# Designing a minibinder for an acyl-CoA thioesterase

Our target is an acyl-CoA thioesterase from the Terrabacteria group.

Target sequence: MMKQSSDEKTVALEDFPFQTFDKVRYADTDRQGHVNNAAFATFLETGRVEFLYDPQSPLAAQEAAFVIANLNLNLLAEINWPGRVEIGTAVSKVGNSSIRLFQGLFQDGRLVATAETVIVQMNEETRKSHPLTDAAKAFLSQQQMSQKE

Starting binder: DADYNERVTLEADADVDATVTVTRTEDDGTVTRTFTIDLGDDAPLVATVTGTDPFIFEAPASVVDDDGEVEEYRVSLDFDPETGDVRVRVRRLR

Predicted complex (target, then binder):
Amino acid sequence: MMKQSSDEKTVALEDFPFQTFDKVRYADTDRQGHVNNAAFATFLETGRVEFLYDPQSPLAAQEAAFVIANLNLNLLAEINWPGRVEIGTAVSKVGNSSIRLFQGLFQDGRLVATAETVIVQMNEETRKSHPLTDAAKAFLSQQQMSQKE
Amino acid sequence: DADYNERVTLEADADVDATVTVTRTEDDGTVTRTFTIDLGDDAPLVATVTGTDPFIFEAPASVVDDDGEVEEYRVSLDFDPETGDVRVRVRRLR
């Protein structure tokens, strides 16, 4: 529950170390041109997948993959068609086998959604949690939100 | 606590332990609802929506059991503000 907007930190796309975008599809809209709530999760997924599976920064251990253990989604404002959305992704905590992410979804500079997600690395054969590699932990620890002053 | 419980219908595969909670708060005329879908002991799926519009949500979710084994699910939620009905479907994928 939001009591005061001034007590909430202002989140901007530039605060995120990883940024990407997605195109708003007409198929995602209602008759008034507002994007269905279901599409917000899809846009946020684009940001997570591009971050977790960036080939220039391979994070997964051999024989392992990432799965979502928890998703906390906050829908704050409508997304309009036509246009695009910008997606920020940052790491808030690095566990032994898990990653906590914070994401922001923006349109034209306006924050329209946030998400907190816990990701667990899983060994694909055993389907058990699998420790992150030391290289992944080091990289992920550098992907926090910028602090505004 | 919610001012009143919406009518929740949960459809889950036979071996799925799921719990759905809906809470409603009102602040300065603005209604906020939080939908919590618990799949076992931890890591609930939570969505918070402000306003009275219909809400449709679908997402994957995973639960890690005591042995470290990952169970994967698809969760969908459909809220109809005119009737107050909340329909949740949980399907186990793996």

All structures and outcomes here are computed rather than measured, so real binding may differ.

## Around the target's N37 and E78

Trial 1 changes the binder's D to E at position 27 and F to W at position 55. D27 only grazes target K3, while F55 rests against target N37 and L75. The result is predicted to grip just as firmly as the parent, our best design so far, so we keep neither mutation. E27 finds no lasting contact, and the larger ring of W55 meets the same partners as before.

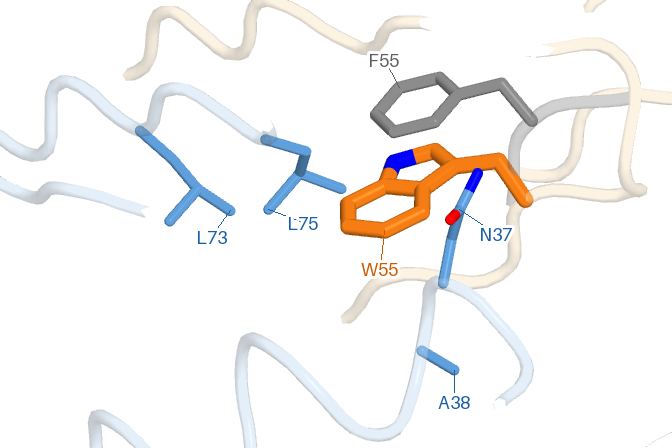
F to W at position 55, with the old side chain gray, the new one orange, and target N37, A38, L73 and L75 blue. These views use one predicted model apiece and draw its polar contacts as dashes; the description keeps to bonds found in a majority of the models.

Trial 2 is D to R at position 53, in a binder loop where the aspartate sits near the target's similarly negative E78. Modeling suggests that the binder gains affinity, and it becomes the parent. R53 lies against E78 and forms a salt bridge with it. The gain could come from adding attraction or from removing repulsion.

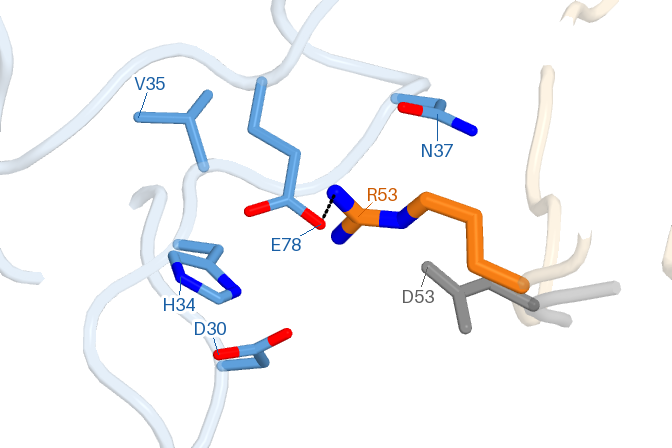
D to R at position 53, beside target D30, H34, V35, N37 and E78.

Trial 3 replaces that partner of target E78, with R to L at position 53. Set against the parent, its predicted binding is equivalent, and R53 stays. Leucine still touches E78 but cannot form a salt bridge, so the earlier gain probably owes most to losing the negative charge.

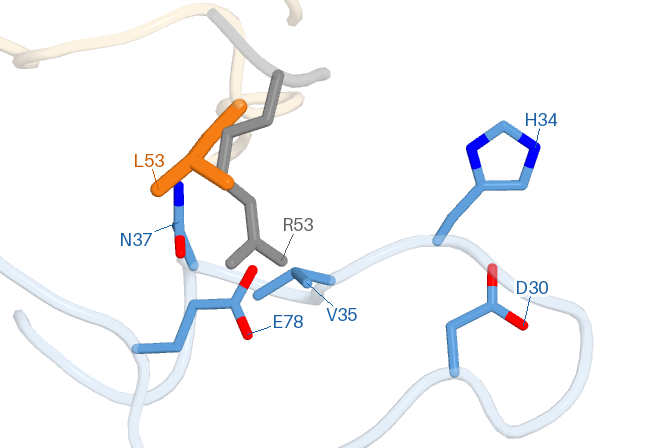
R to L at position 53, beside target D30, H34, V35, N37 and E78.

## Along the target's N72 to L75

Trial 4 is T to N at position 48, where the binder's backbone hydrogen-bonds to the backbone of target L73 and L75. This yields a binder expected to grip more firmly, and we carry it forward. N48 keeps the strand pairing, adds hydrogen bonds to target N72, N74 and the L73 backbone, and nestles against N74. An amide can both donate and accept hydrogen bonds, which likely suits this asparagine-rich surface.

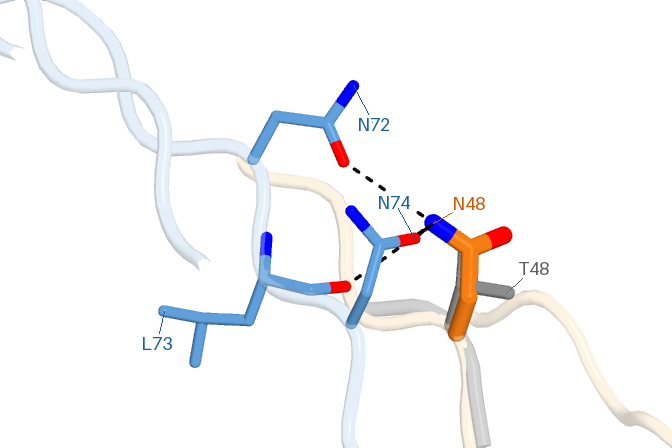
T to N at position 48, with target N72, L73 and N74.

Trial 5 takes that partner of target N72 and N74 from N to L at position 48. In the model, the binder loses a great deal of affinity, so we keep N48. Leucine preserves the backbone pairing, but the side-chain hydrogen bonds vanish. Since the two residues are similar in size, polarity seems to be what counts here.

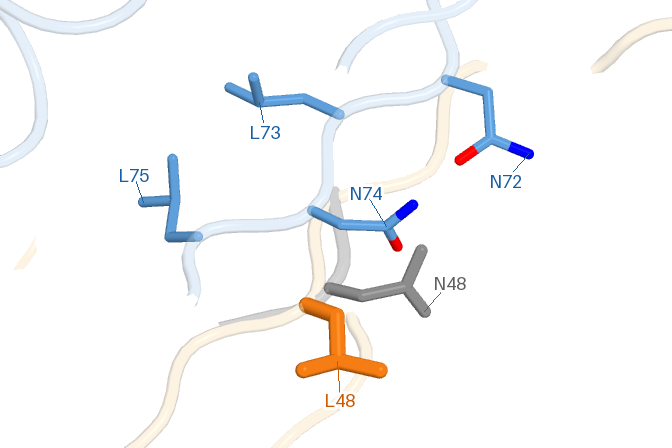
N to L at position 48, with target N72, L73, N74 and L75.

## From the target's N37 across to S129

Trial 6 combines D to E at position 27, P to Q at position 54 and E to W at position 72. In the parent, D27 brushes target M2, the P54 backbone hydrogen-bonds to target N37, and E72 forms a salt bridge with target R127. Predicted binding is judged far worse, and the parent stands. The model cannot place this binder reliably, so we have no new contacts to read. Losing the salt bridge or the proline's rigidity might be responsible, but we cannot separate them.

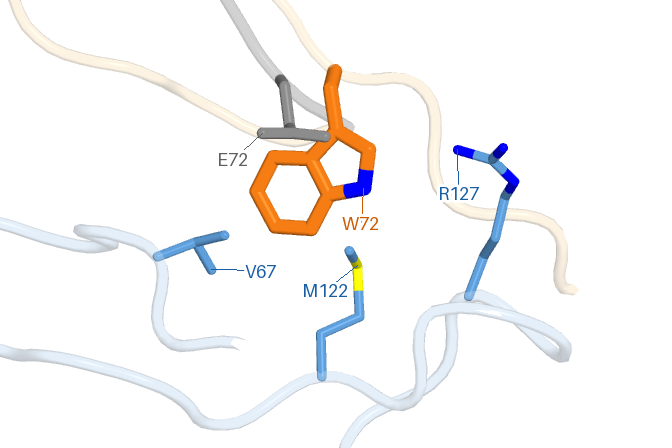
E to W at position 72, with target V67, M122 and R127.

Trial 7 makes R to L at position 53, F to L at position 55 and S to G at position 62. R53 pairs with target E78, F55 touches target N37 and L75, and S62 touches target V67 while hydrogen-bonding to the I68 backbone. The modeled grip is about as firm as before, and none is kept. L53 spreads over target L75 through E78, L55 touches only L75, and G62 retains just the backbone pairing. The wider packing at position 53 may offset losses, including those between binder F57 and target L71 and L73.

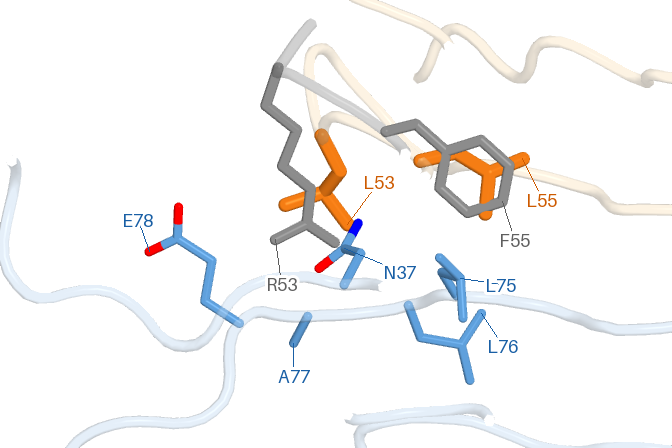
R to L at position 53 and F to L at position 55, with target N37, L75, L76, A77 and E78.

Trial 8 pairs T to M at position 50 with S to F at position 62. T50 bonds backbone to backbone with target L75, as S62 does with target I68, next to V67. Modeling suggests a loss of affinity, so both are dropped. M50 touches target L76 but loses the L75 pairing, while F62 keeps its pairing and presses against V67 and I68. Either the lost bond or the added bulk could explain the decline.

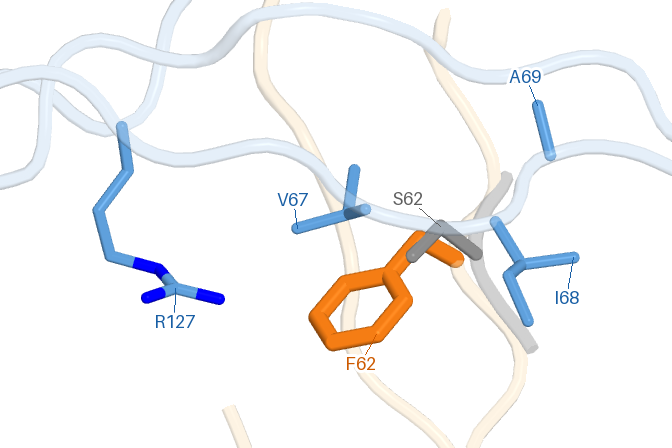
S to F at position 62, with target V67, I68, A69 and R127.

Trial 9 is G to S at position 68, whose backbone pairs with that of target S129. Computed binding comes out equivalent, and glycine stays. Serine makes the same backbone contact, and its hydroxyl apparently adds little.

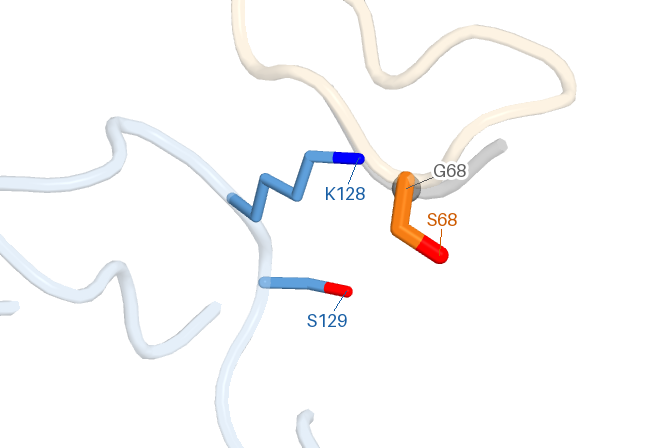
G to S at position 68, with target K128 and S129.

## Along the target's N70 to L75

Trial 10 is V to A at position 49, where valine only lightly touches target N37 and L75. This yields a binder predicted to grip far less firmly, and we set it aside. A49 has no stable target contact, and the whole binder shifts. Its N48 loses hydrogen bonds to target N72 and the L73 backbone, and its T50 unpairs from target L75. Valine's bulk and preference for strands may therefore hold its neighbors in place.

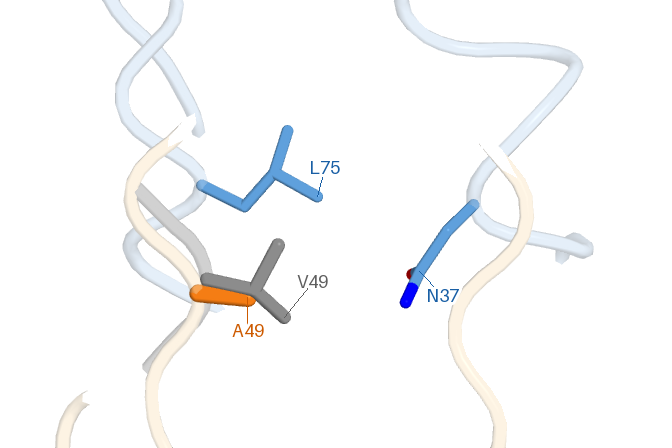
V to A at position 49, with target N37 and L75.

Trial 11 is P to T at position 44, where the proline's backbone hydrogen-bonds to target N70. The binder gains affinity in the model and becomes the parent. T44 keeps that bond and pairs with the backbone of target L71, while binder D42 also reaches N70. Unlike proline, threonine has a backbone NH to donate, which plausibly lets the strand pairing extend.

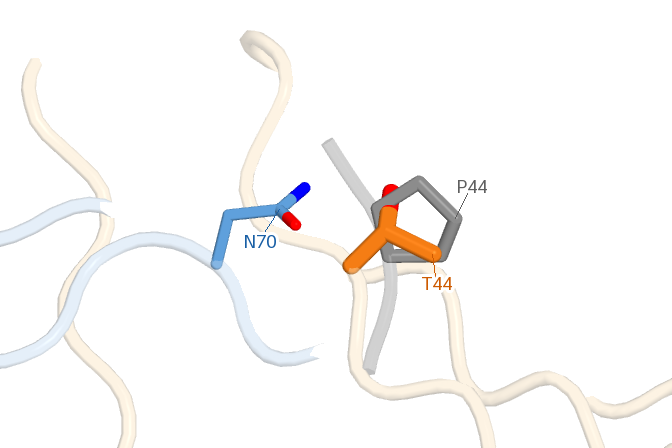
P to T at position 44, with target N70.

## Around the target's R127

Trial 12 brings G to A at position 68, E to I at position 69 and E to A at position 72. G68 pairs with target S129, E69 leans on target K128, and E72 makes the salt bridge to target R127. Against the parent, predicted binding is far worse, and all three are discarded. The S129 pairing and the salt bridge disappear, and I69 takes over binder V70's contacts with target M122 and the R127 backbone. The strand appears to slip out of register, though no single mutation can be blamed.

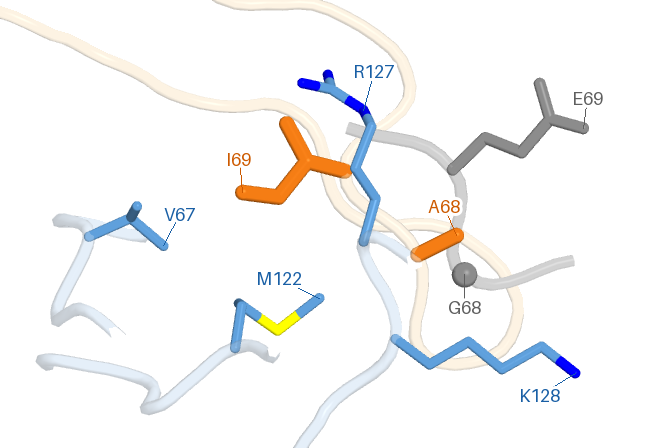
E to I at position 69 and G to A at position 68, with the old binder laid onto the new pose beside target V67, M122, R127 and K128.

## Along the target's A69 to L76

Trial 13 makes T to V at position 50 and A to Q at position 59. T50 pairs with the backbone of target L75, and A59 scarcely reaches target L71. The resulting binder is expected to hold more firmly, and both mutations go forward. V50 adds packing with target L76 while keeping the backbone bond that the methionine variant lost, and the longer Q59 settles against L71. Either or both could supply the gain.

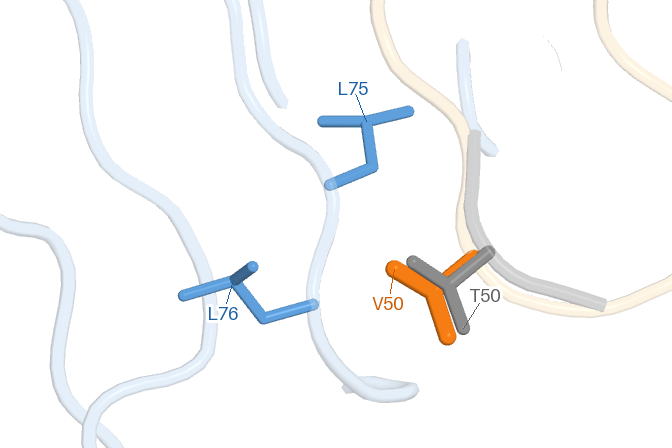
T to V at position 50, with target L75 and L76.

Trial 14 combines A to S at position 43, V to L at position 49 and F to L at position 55. A43 skims target A69, V49 now rests on target L75, and F55 touches target N37 and L75. Modeling suggests higher affinity, making this the parent. S43 hydrogen-bonds to the A69 backbone, L49 keeps L75, and L55 keeps only N37. Binder V50 and R53 also gain contacts with L75. The new hydrogen bonds and the repacking may both help, but the credit belongs to the set.

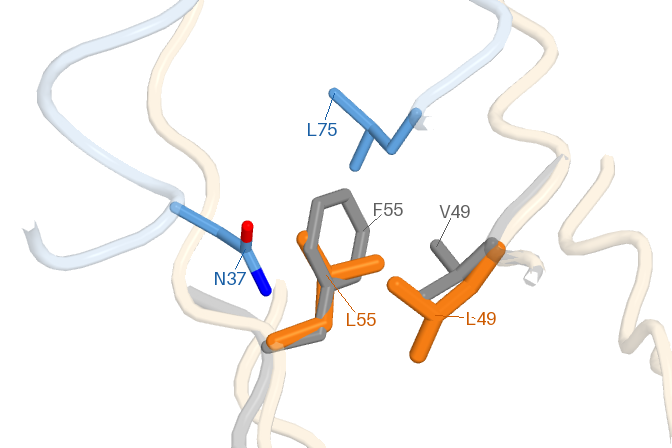
F to L at position 55 and V to L at position 49, with target N37 and L75.

Trial 15 is V to I at position 46, which pairs with the backbone of target L71 and L73 and touches N72. Its computed binding is judged equivalent, so valine stays. Isoleucine repeats those contacts, suggesting that its extra carbon has little to do.

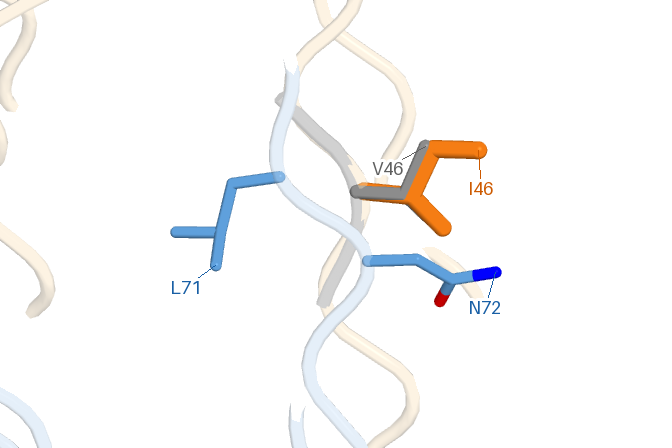
V to I at position 46, with target L71 and N72.

## Beside the target's S129

Trial 16 is G to D at position 68, the backbone partner of target S129. This yields a binder predicted to grip just as firmly, and the parent remains. D68 keeps the pairing and adds a hydrogen bond to S129. The contacts don't explain why that brings no gain.

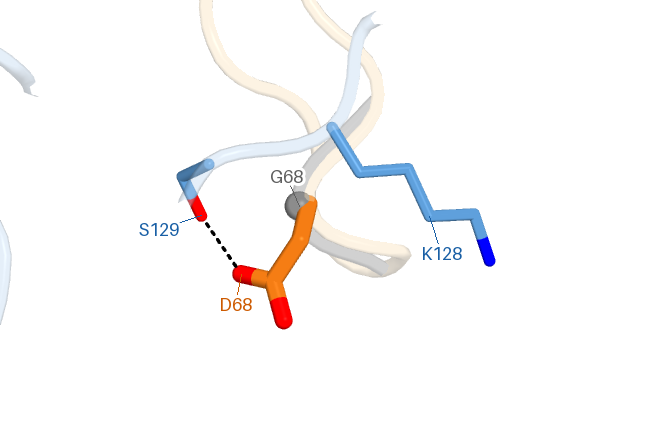
G to D at position 68, with target K128 and S129.

## The whole interface

The best design overall comes from trial 14 and carries the new residues S43, T44, N48, L49, V50, R53, L55 and Q59. It is predicted to bind far better than the starting binder, with a confidently modeled interface.

Final binder: DADYNERVTLEADADVDATVTVTRTEDDGTVTRTFTIDLGDDSTLVANLVGTRPLIFEQPASVVDDDGEVEEYRVSLDFDPETGDVRVRVRRLR

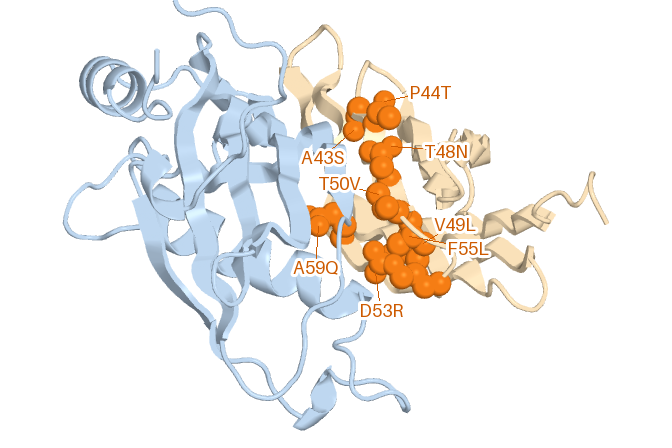
The final complex, with the target pale blue, the binder pale orange, and side chains that differ from the start as orange spheres.

So what does this target want? The predictions favor a binder strand paired along target L71 to L75, with threonine rather than proline at binder position 44, a hydrogen-bonding amide at 48, and a hydrophobic side chain larger than alanine at 49. Near target E78, they prefer arginine or leucine to aspartate at binder position 53. Binder S43, V50, L55 and Q59 are favored only as parts of combinations.

Across the rest of the interface, the favored design keeps binder F57 on target L71 and L73, a small residue at 62 against target I68, and binder V70 and E72 on target R127. Binder position 46 accepts valine or isoleucine, and 68 accepts glycine, serine or aspartate. The predictions argue against leucine at 48, alanine at 49 and a negative charge at 53, and more tentatively against bulk at 62 or giving up the salt bridge at 72.